# Antibody contacts on an NAD(P)-binding domain

The target is an NAD(P)-binding domain-containing protein from the Terrabacteria group, possibly a single domain of it: MARLRVAVLGLGEAGSAIAQDLLLAGAEVVGFDPVPEKTVPGLLRAQSEAEAAEGASLVLSVNWARVAREVAEKVAPVLRPGQVYADLLSTRQNWGPPL

The starting binder is an antibody Fv, numbered sequentially along each chain: VH: DVQLQESGPSLVKPSQTLSLTCSVTGDSVTNSRWSWIRKFPGNRLEYMGYVFLKDSKGYNPSLKSRISITRDTSKNQYYLDLNSVTTEDTATYYCANGLLDYWGQGTLVTVSA VL: DIVLTQSPATLSVTPGNSVSLSCRASQSIEYLLHWYQQKSHESPRLLIKFTSQLVSGIPSRFSGSGSGTDFTLSINSVETEDFGMYFCQQSYTNLFTFGGGTKLEIK

Predicted structure:
């Protein structure tokens, strides 16, 4: 079975903790946050939300509600059938539809 | 599973450019991190650098003016170019993927007049 | 640069005995320390990732422990196939570094 690849979009306190846990669980993790200084030791950052999401099996958006919509819009063009996109931090109203 | 294979010359003259190819099967070179590592005589390992995703890369500062790592997505290959080599660049060169869980077989490159 | 110092440089052991190999980092690298085995004329093989996580297919006699700056690879009941070089590697920074290695040899 191929390695699980996870994109973590948003590297605030919650996103960074999730990224660290995924790394320790053996997943391949790619992160992105528009604030360049936000990073996690051992995590490589993509240069955009879309780059991080491309090729990942699971895309986790860990952003506040206003930002979460913008992130979903940036990612939608690169999503393919079989990828899972989940919004973990915003309100339930911002749960994105399958793209 | 991912498989990697190095290819290129085994002998390079001083001042020339060392050029190596890593051929990849089982994954795309646009996914994850793709690295070059070398092992010197005496068993010292040195991480040389990487390409990551589409256009991110990082180089060991001791090599930064001499090293270039590039890729060709249509061939699913990535490359090492090391300029202005000296005999101190004699080593076994490896390509590797991810957190270095997959390695090529390695290729010995000797730099000699 | 994060310097990883491995000790001892050479460790002689009779098969069946247990050993511990040390890796010390010049600064905290949290849990981001990995162990490799390299036998002659082979590529390095990942044994343990993230300090203590045994890689699939690696015998359970290998284990890892530590955190921060001090890390240990333990081999319980060394077998003849275990002789070779052992390296630690940090992934705390994007440009990885390796320890100088420990040679495990038959006593």
């Amino acid at each position: 079975m191929a390695r699980l690849r996870v994109a973590v979009l948003g590297l605030g306190e919650a996103g960074s903790a999730i990224a660290q846990d995924l790394l320790l669980a053996g997943a391949e993790v790619v992160g992105f946050d528009p604030v360049p200084e936000k990073t996690v030791p051992g995590l490589l950052r993509a240069q955009s939300e879309a780059e991080a999401a491309e090729g990942a099996s699971l895309v986790l958006s860990v952003n506040w509600a206003r930002v979460a919509r913008e992130v979903a819009e940036k990612v939608a063009p690169v999503l393919r059938p079989g990828q899972v996109y989940a919004d973990l931090l915003s309100t339930r109203q911002n749960w994105g539809p399958p793209l | 599973d991912v498989q990697l294979q190095e290819s290129g010359p085994s002998l390079v003259k001083p001042s020339q450019t060392l050029s190596l190819t890593c051929s990849v099967t089982g994954d795309s070179v646009t996914n994850s991190r793709w690295s070059w590592i070398r092992k010197f005589p005496g068993n010292r390992l040195e991480y040389m650098g990487y390409v990551f995703l589409k256009d991110s890369k990082g180089y060991n500062p001791s090599l930064k003016s001499r090293i270039s790592i590039t890729r060709d997505t249509s061939k699913n290959q990535y490359y090492l170019d090391l300029n202005s080599v000296t005999t101190e660049d004699t080593a076994t060169y490896y390509c590797a993927n991810g957190l270095l869980d997959y390695w090529g077989q390695g290729t010995l490159v000797t730099v000699s007049a | 640069d994060i310097v990883l110092t491995q000790s001892p440089a050479t460790l002689s052991v009779t098969p069946g005995n247990s050993v511990s190999l040390s890796c010390r980092a010049s600064q905290s690298i949290e849990y981001l320390l990995h162990w490799y085995q390299q036998k002659s004329h082979e590529s390095p093989r990942l044994l343990i990732k993230f300090t203590s996580q045994l890689v699939s297919g690696i015998p359970s006699r290998f284990s890892g422990s530590g955190s921060g700056t001090d890390f240990t690879l333990s081999i319980n009941s060394v077998e003849t196939e275990d002789f070779g070089m052992y390296f630690c590697q940090q992934s705390y920074t994007n440009l990885f570094t390796f320890g100088g290695g420990t040679k495990l040899e038959i006593k």

The site has a charged region (Arg3, Arg5, Glu28, Glu51, Glu54), a nonpolar patch (Val30, Leu44), and a flank where helical Leu23 and Leu24 adjoin the loop at Pro41 and Gly42. The heavy chain covers the charged region and patch, the light chain mainly the flank. All structures and outcomes here are computed from models of the interface, and none is measured.

## The arginines and the Pro41 loop

Trial 1 combines heavy-chain D27T and D101E with light-chain L32P, and ranks far lower than the start. Asp27 and Asp101 originally form salt bridges to target Arg5 and Arg3, while Leu32 rests on Pro41. The variant has no reliable placement, so the damage cannot be traced to one swap.

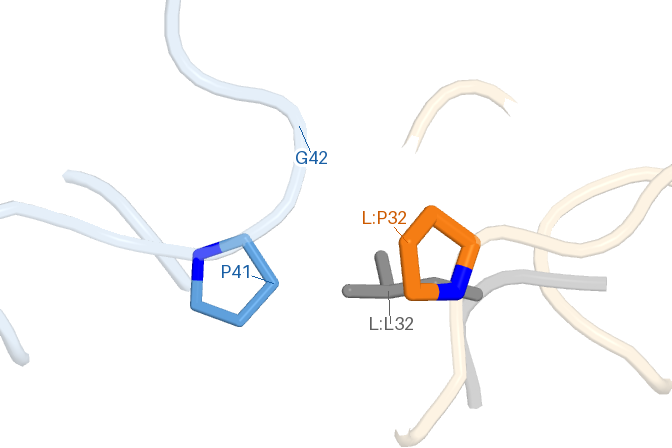
Light-chain L32P is shown by target Pro41 and Gly42, with the old side chain gray, the new one orange and target residues blue. Each close-up shows one of several predicted models, with close polar atoms joined by dashes; only those that persist from model to model count as bonds in the text.

With heavy-chain D27H and L53M and light-chain L32Y, trial 2 leaves predicted affinity essentially unchanged. His27 gives up the Arg5 salt bridge, and Met53 loses target Ala46. Tyr32 hydrogen-bonds to target Gln20 and the Pro41 backbone, and light-chain Glu30 also bonds to Gln20. Gains and losses may cancel, and the start remains the current lead.

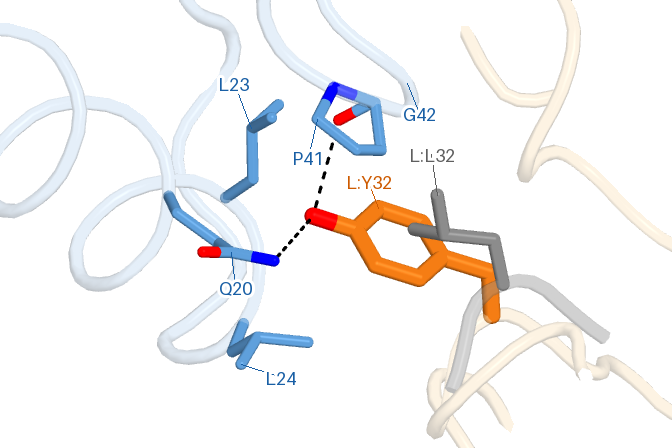
Light-chain L32Y is shown with target Gln20, Pro41 and Gly42.

## Around Val30 and Leu44

Trial 3, heavy-chain F52A and G98W with light-chain Q53Y, underperforms severely in silico and cannot be placed with confidence. Alanine removes the ring lying against target Val30, Leu44 and Arg45, and tryptophan adds bulk near Arg3 and Glu28. Tyrosine replaces a glutamine bonded to the Leu24 backbone. Any of these could be responsible.

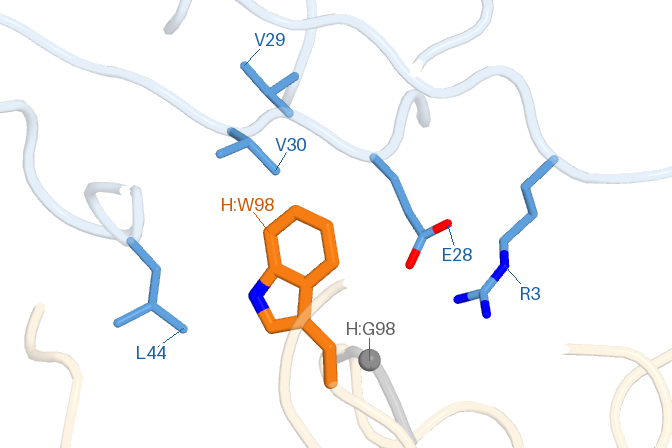
Heavy-chain G98W, laid onto the earlier design's pose, is shown near target Arg3, Glu28 and Val29.

Heavy-chain S32V and F52Y join light-chain Y92T in trial 4, and computed binding goes down sharply. No dependable pose emerges. Valine cannot reproduce the hydrogen bond from Ser32 to target Glu28, Tyr52 brings a hydroxyl to a nonpolar patch, and threonine removes a ring from Pro41.

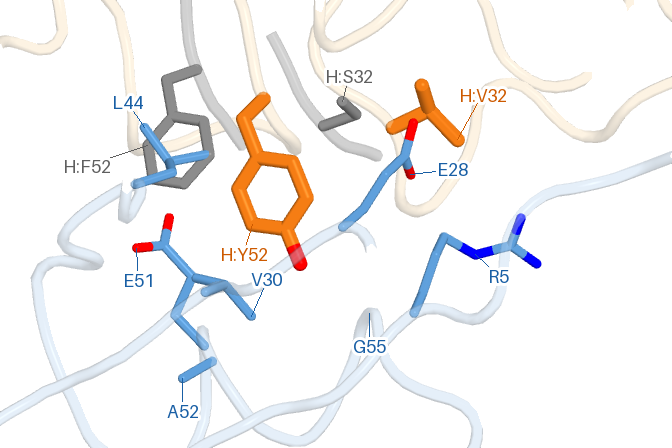
Heavy-chain F52Y and S32V are shown with target Glu28, Val30 and Leu44.

Trial 5 pairs heavy-chain R33M and Y102D and ranks far lower, with its placement unresolved. In the current lead, Arg33 leans on target Leu44 and Tyr102 only grazes Arg3. These modest contacts do not explain so large a loss.

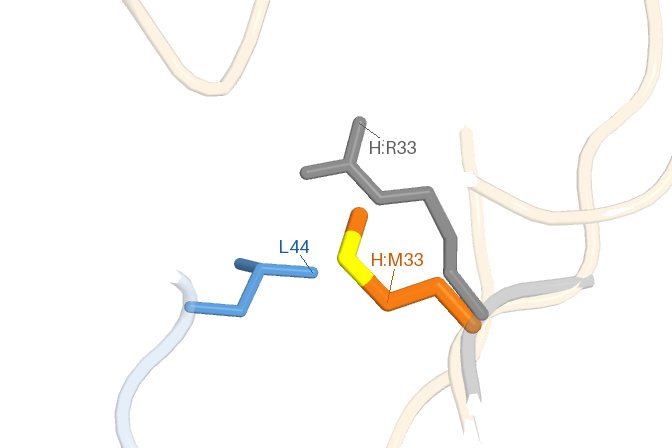
Heavy-chain R33M, laid onto the earlier design's pose, is shown beside target Leu44.

## From Gly42 to Gly55

Trial 6 introduces heavy-chain S56T and light-chain L32F and outperforms the current lead in silico. Thr56 keeps the hydrogen bond to target Gln47, while Phe32 extends from Pro41 onto Gly42, where the lack of a side chain plausibly suits a flat ring. An unfavorable approach of heavy-chain Asp55 to target Glu51 also disappears. Both swaps are carried forward.

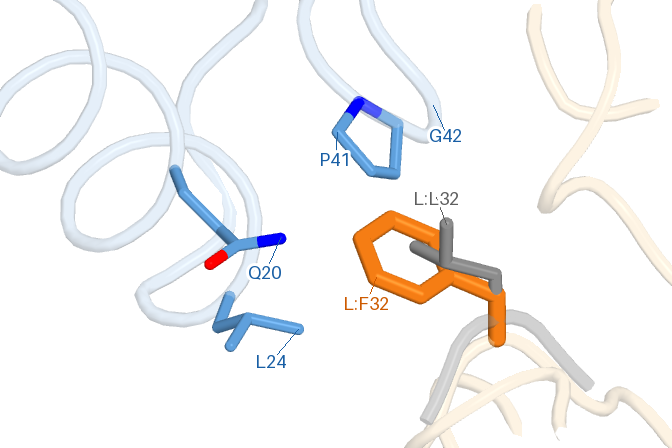
Light-chain L32F is shown with target Leu24, Pro41 and Gly42.

For trial 7, heavy-chain F52Y and L53F with light-chain S91G, predicted affinity is far lower and the pose uncertain. Phe52 previously covers target Val30 and Leu44, Leu53 meets Ala46 and Glu51, and Ser91 skims Gly42. Enlarging adjacent heavy-chain residues may crowd the interface.

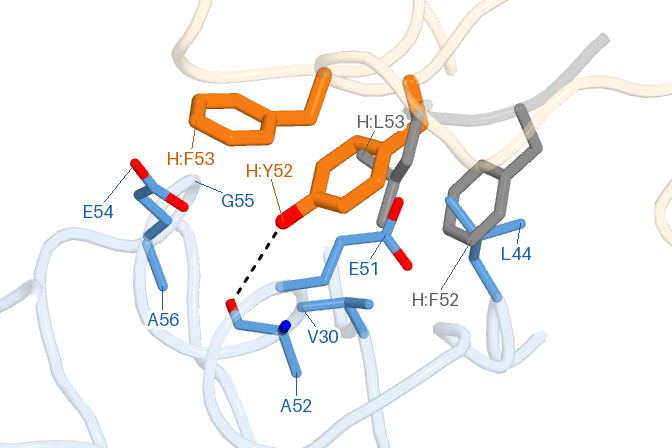
Heavy-chain F52Y and L53F are shown with target Val30, Leu44 and Glu51.

In trial 8, heavy-chain N31F and D55L with light-chain Y31F, computed binding goes up. Heavy-chain residue 31 shifts from target Arg5 to Glu54 and Gly55. Leu55 settles against Gln47 and Glu51 and bonds to the latter through backbone, plausibly helped by shedding a negative charge. Light-chain Phe31 reaches Leu24, whereas the tyrosine has no stable contact in the preceding lead. All three swaps enter the current lead.

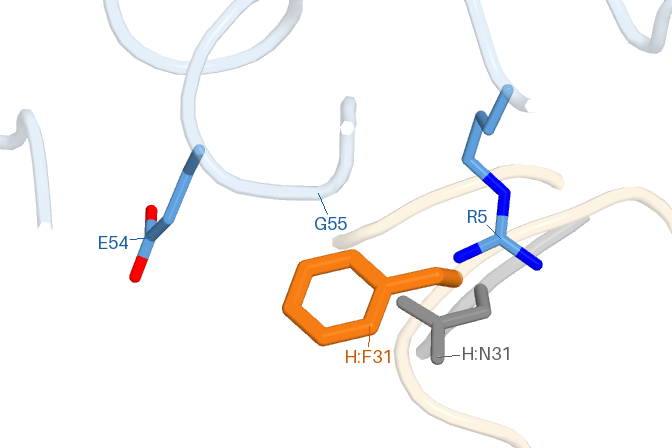
Heavy-chain N31F is shown with target Arg5, Glu54 and Gly55.

## The strands and the Leu24 helix

Trial 9 makes heavy-chain D27N and F52K and ranks far lower, without a trustworthy pose. Asparagine removes both an attraction to target Arg5 and a repulsion from Glu28, while lysine brings charge to Val30 and Leu44. Since trial 2 tolerates losing that salt bridge, the lysine is the likelier cause.

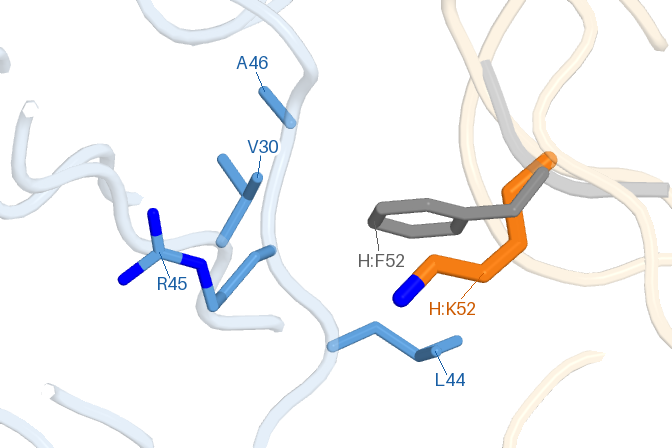
Heavy-chain F52K, laid onto the earlier design's pose, is shown with target Val30, Leu44 and Arg45.

Heavy-chain G98D with light-chain F32Y and F50W makes up trial 10, where computed binding drops steeply. Asp98 puts a negative charge beside target Glu28, and heavy-chain Asn97 loses its hydrogen bond to Arg3. Trp50 retains Leu23 and Leu24, and Tyr32 adds bonds to Gln20 and the Pro41 backbone. Repulsion from the aspartate is therefore a plausible explanation.

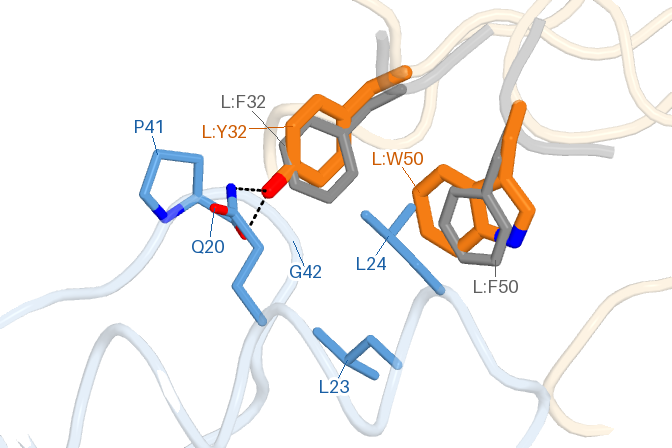
Light-chain F32Y and F50W are shown with target Gln20, Leu23, Leu24 and Pro41.

Trial 11 carries heavy-chain L53G and L99Y and light-chain F50M, and its predicted affinity is higher. Where Leu99 only brushes target Arg3, Tyr99 lies against Arg3 and Glu28 and hydrogen-bonds to the Val29 backbone. Gly53 surrenders most of the leucine's contacts, and Met50 keeps Leu24 but loses Leu23. Nearby, heavy-chain Phe31 gains target Arg80 and heavy-chain Phe52 and Thr56 gain Glu51, although the Lys54 salt bridge to target Glu54 and the Thr56 bond to Gln47 disappear. The tyrosine may outweigh these losses, but is not tested alone. This variant becomes the current lead.

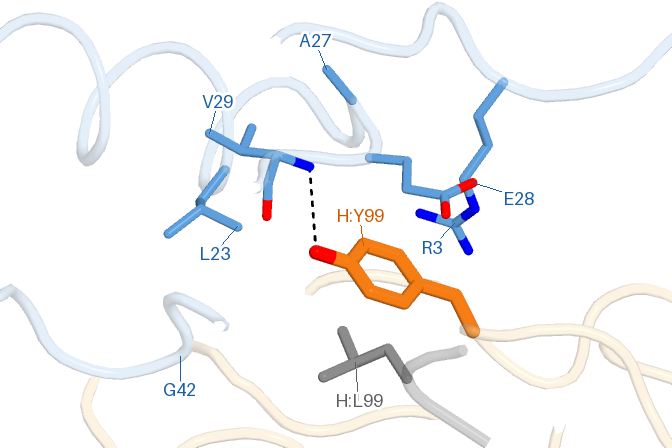
Heavy-chain L99Y is shown with target Arg3, Glu28 and Val29.

## Glu28 and the surrounding loops

Trial 12 combines heavy-chain S32N with light-chain F32Y and N94G and ranks far lower. Asn32 bonds to target Arg5 instead of Glu28. Tyr32 gains the Pro41 backbone but loses Leu23 and Leu24, which Phe32 now reaches in the current lead. Gly94 abandons both Leu44 and a bond to the Leu43 backbone. The new hydrogen bonds apparently cannot compensate.

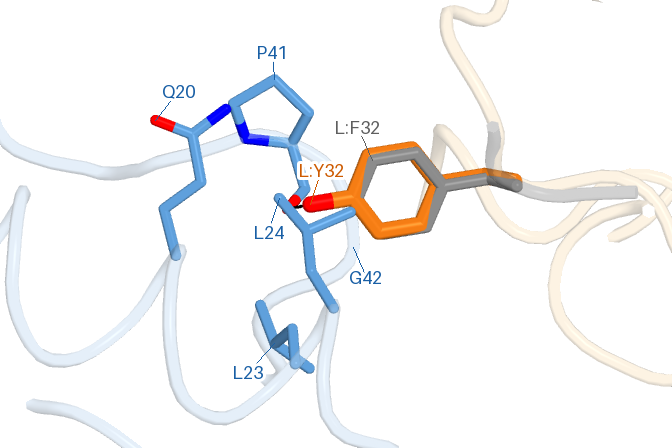
Light-chain F32Y is shown with target Leu23, Leu24, Pro41 and Gly42.

Trial 13, heavy-chain Y50W with light-chain E30F and S91I, underperforms in silico. Trp50 still meets target Leu44, while Phe30 and Ile91 remain marginal, like the residues they replace. Elsewhere, heavy-chain Phe31 loses Arg80, and light-chain Met50 and Asn94 lose their packing on Leu24 and Leu44. The added bulk may disturb the fit.

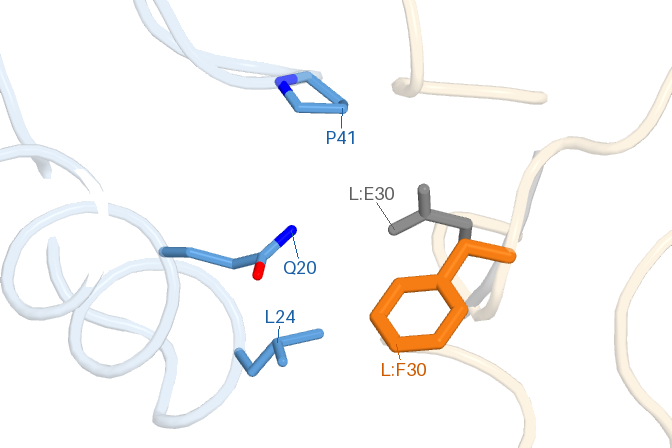
Light-chain E30F is shown with target Gln20, Leu24 and Pro41.

With heavy-chain S32D and light-chain Y92P in trial 14, predicted affinity is lower. Asp32 replaces a hydrogen bond to target Glu28 with likely repulsion. Pro92 preserves the backbone bond to Gly42 but no longer covers Pro41. Heavy-chain Tyr99 also loses its Val29 bond, and heavy-chain Arg33 and Asp101 lose packing, though heavy-chain Phe31 gains Glu54.

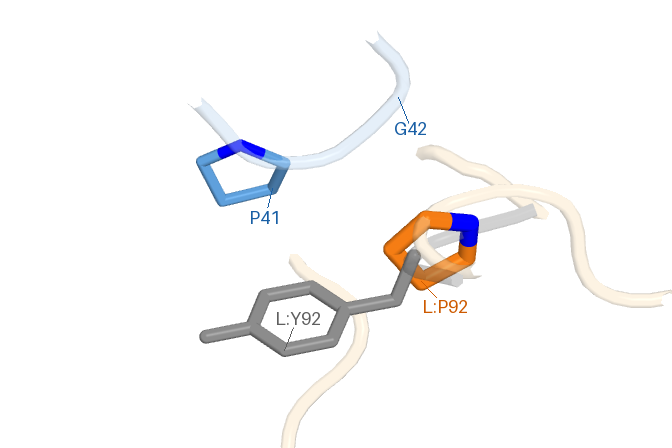
Light-chain Y92P is shown with target Pro41 and Gly42.

Trial 15 brings together heavy-chain F31Y and light-chain Q53W and Y92L, and computed binding goes down. Tyr31 gains target Glu54 and a backbone bond with Arg5 but loses Arg80. Trp53 trades the Leu24 backbone bond for contact with Ala25, and heavy-chain Asp101 loses packing against Arg3. Leu92 preserves the tyrosine's contacts, so the other swaps seem likelier causes.

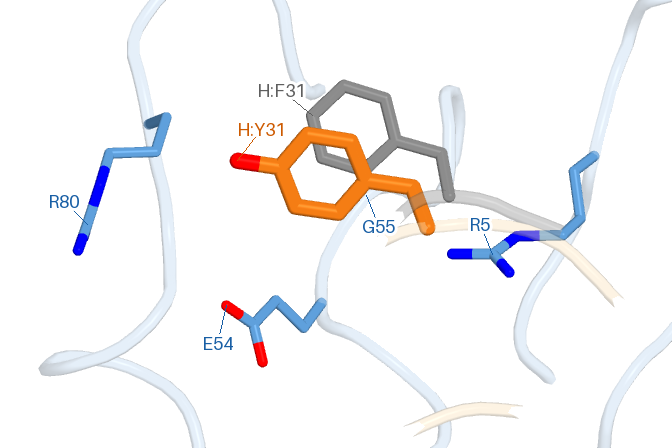
Heavy-chain F31Y is shown with target Arg5, Glu54, Gly55 and Arg80.

## What the target favors

The best design comes from trial 11 and ranks far higher than the start, with a confidently predicted interface. It carries heavy-chain N31F, L53G, D55L, S56T and L99Y, and light-chain Y31F, L32F and F50M.

Its sequence is: VH: DVQLQESGPSLVKPSQTLSLTCSVTGDSVTFSRWSWIRKFPGNRLEYMGYVFGKLTKGYNPSLKSRISITRDTSKNQYYLDLNSVTTEDTATYYCANGYLDYWGQGTLVTVSA VL: DIVLTQSPATLSVTPGNSVSLSCRASQSIEFFLHWYQQKSHESPRLLIKMTSQLVSGIPSRFSGSGSGTDFTLSINSVETEDFGMYFCQQSYTNLFTFGGGTKLEIK

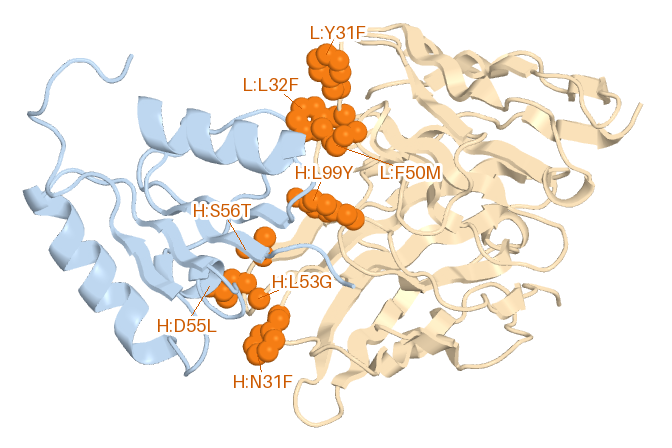
The final complex is shown with the target pale blue, the binder pale orange and side chains that differ from the start as orange spheres.

Because every trial combines swaps, preferences at single positions remain inferences. On the heavy chain, the predictions favor Phe52 over target Val30 and Leu44, and every variant replacing it loses a reliable pose. They also favor Phe31 near Gly55 and Arg80, Tyr99 reaching the Val29 backbone, and a small, neutral Ser32 bonding to Glu28. Uncharged Leu55 and Thr56 suit the surface around Glu51, while Asp27 and Asp101 pair with Arg5 and Arg3.

On the light chain, they favor Phe32 spanning the target's helical leucines and Pro41 loop, and nonpolar Met50 on Leu24. Gln53, Tyr92 and Asn94 supply hydrogen bonds to the target backbone.

The predictions argue against new acidic side chains near Glu28, extra bulk at marginal contacts, and polar additions that cost existing nonpolar packing.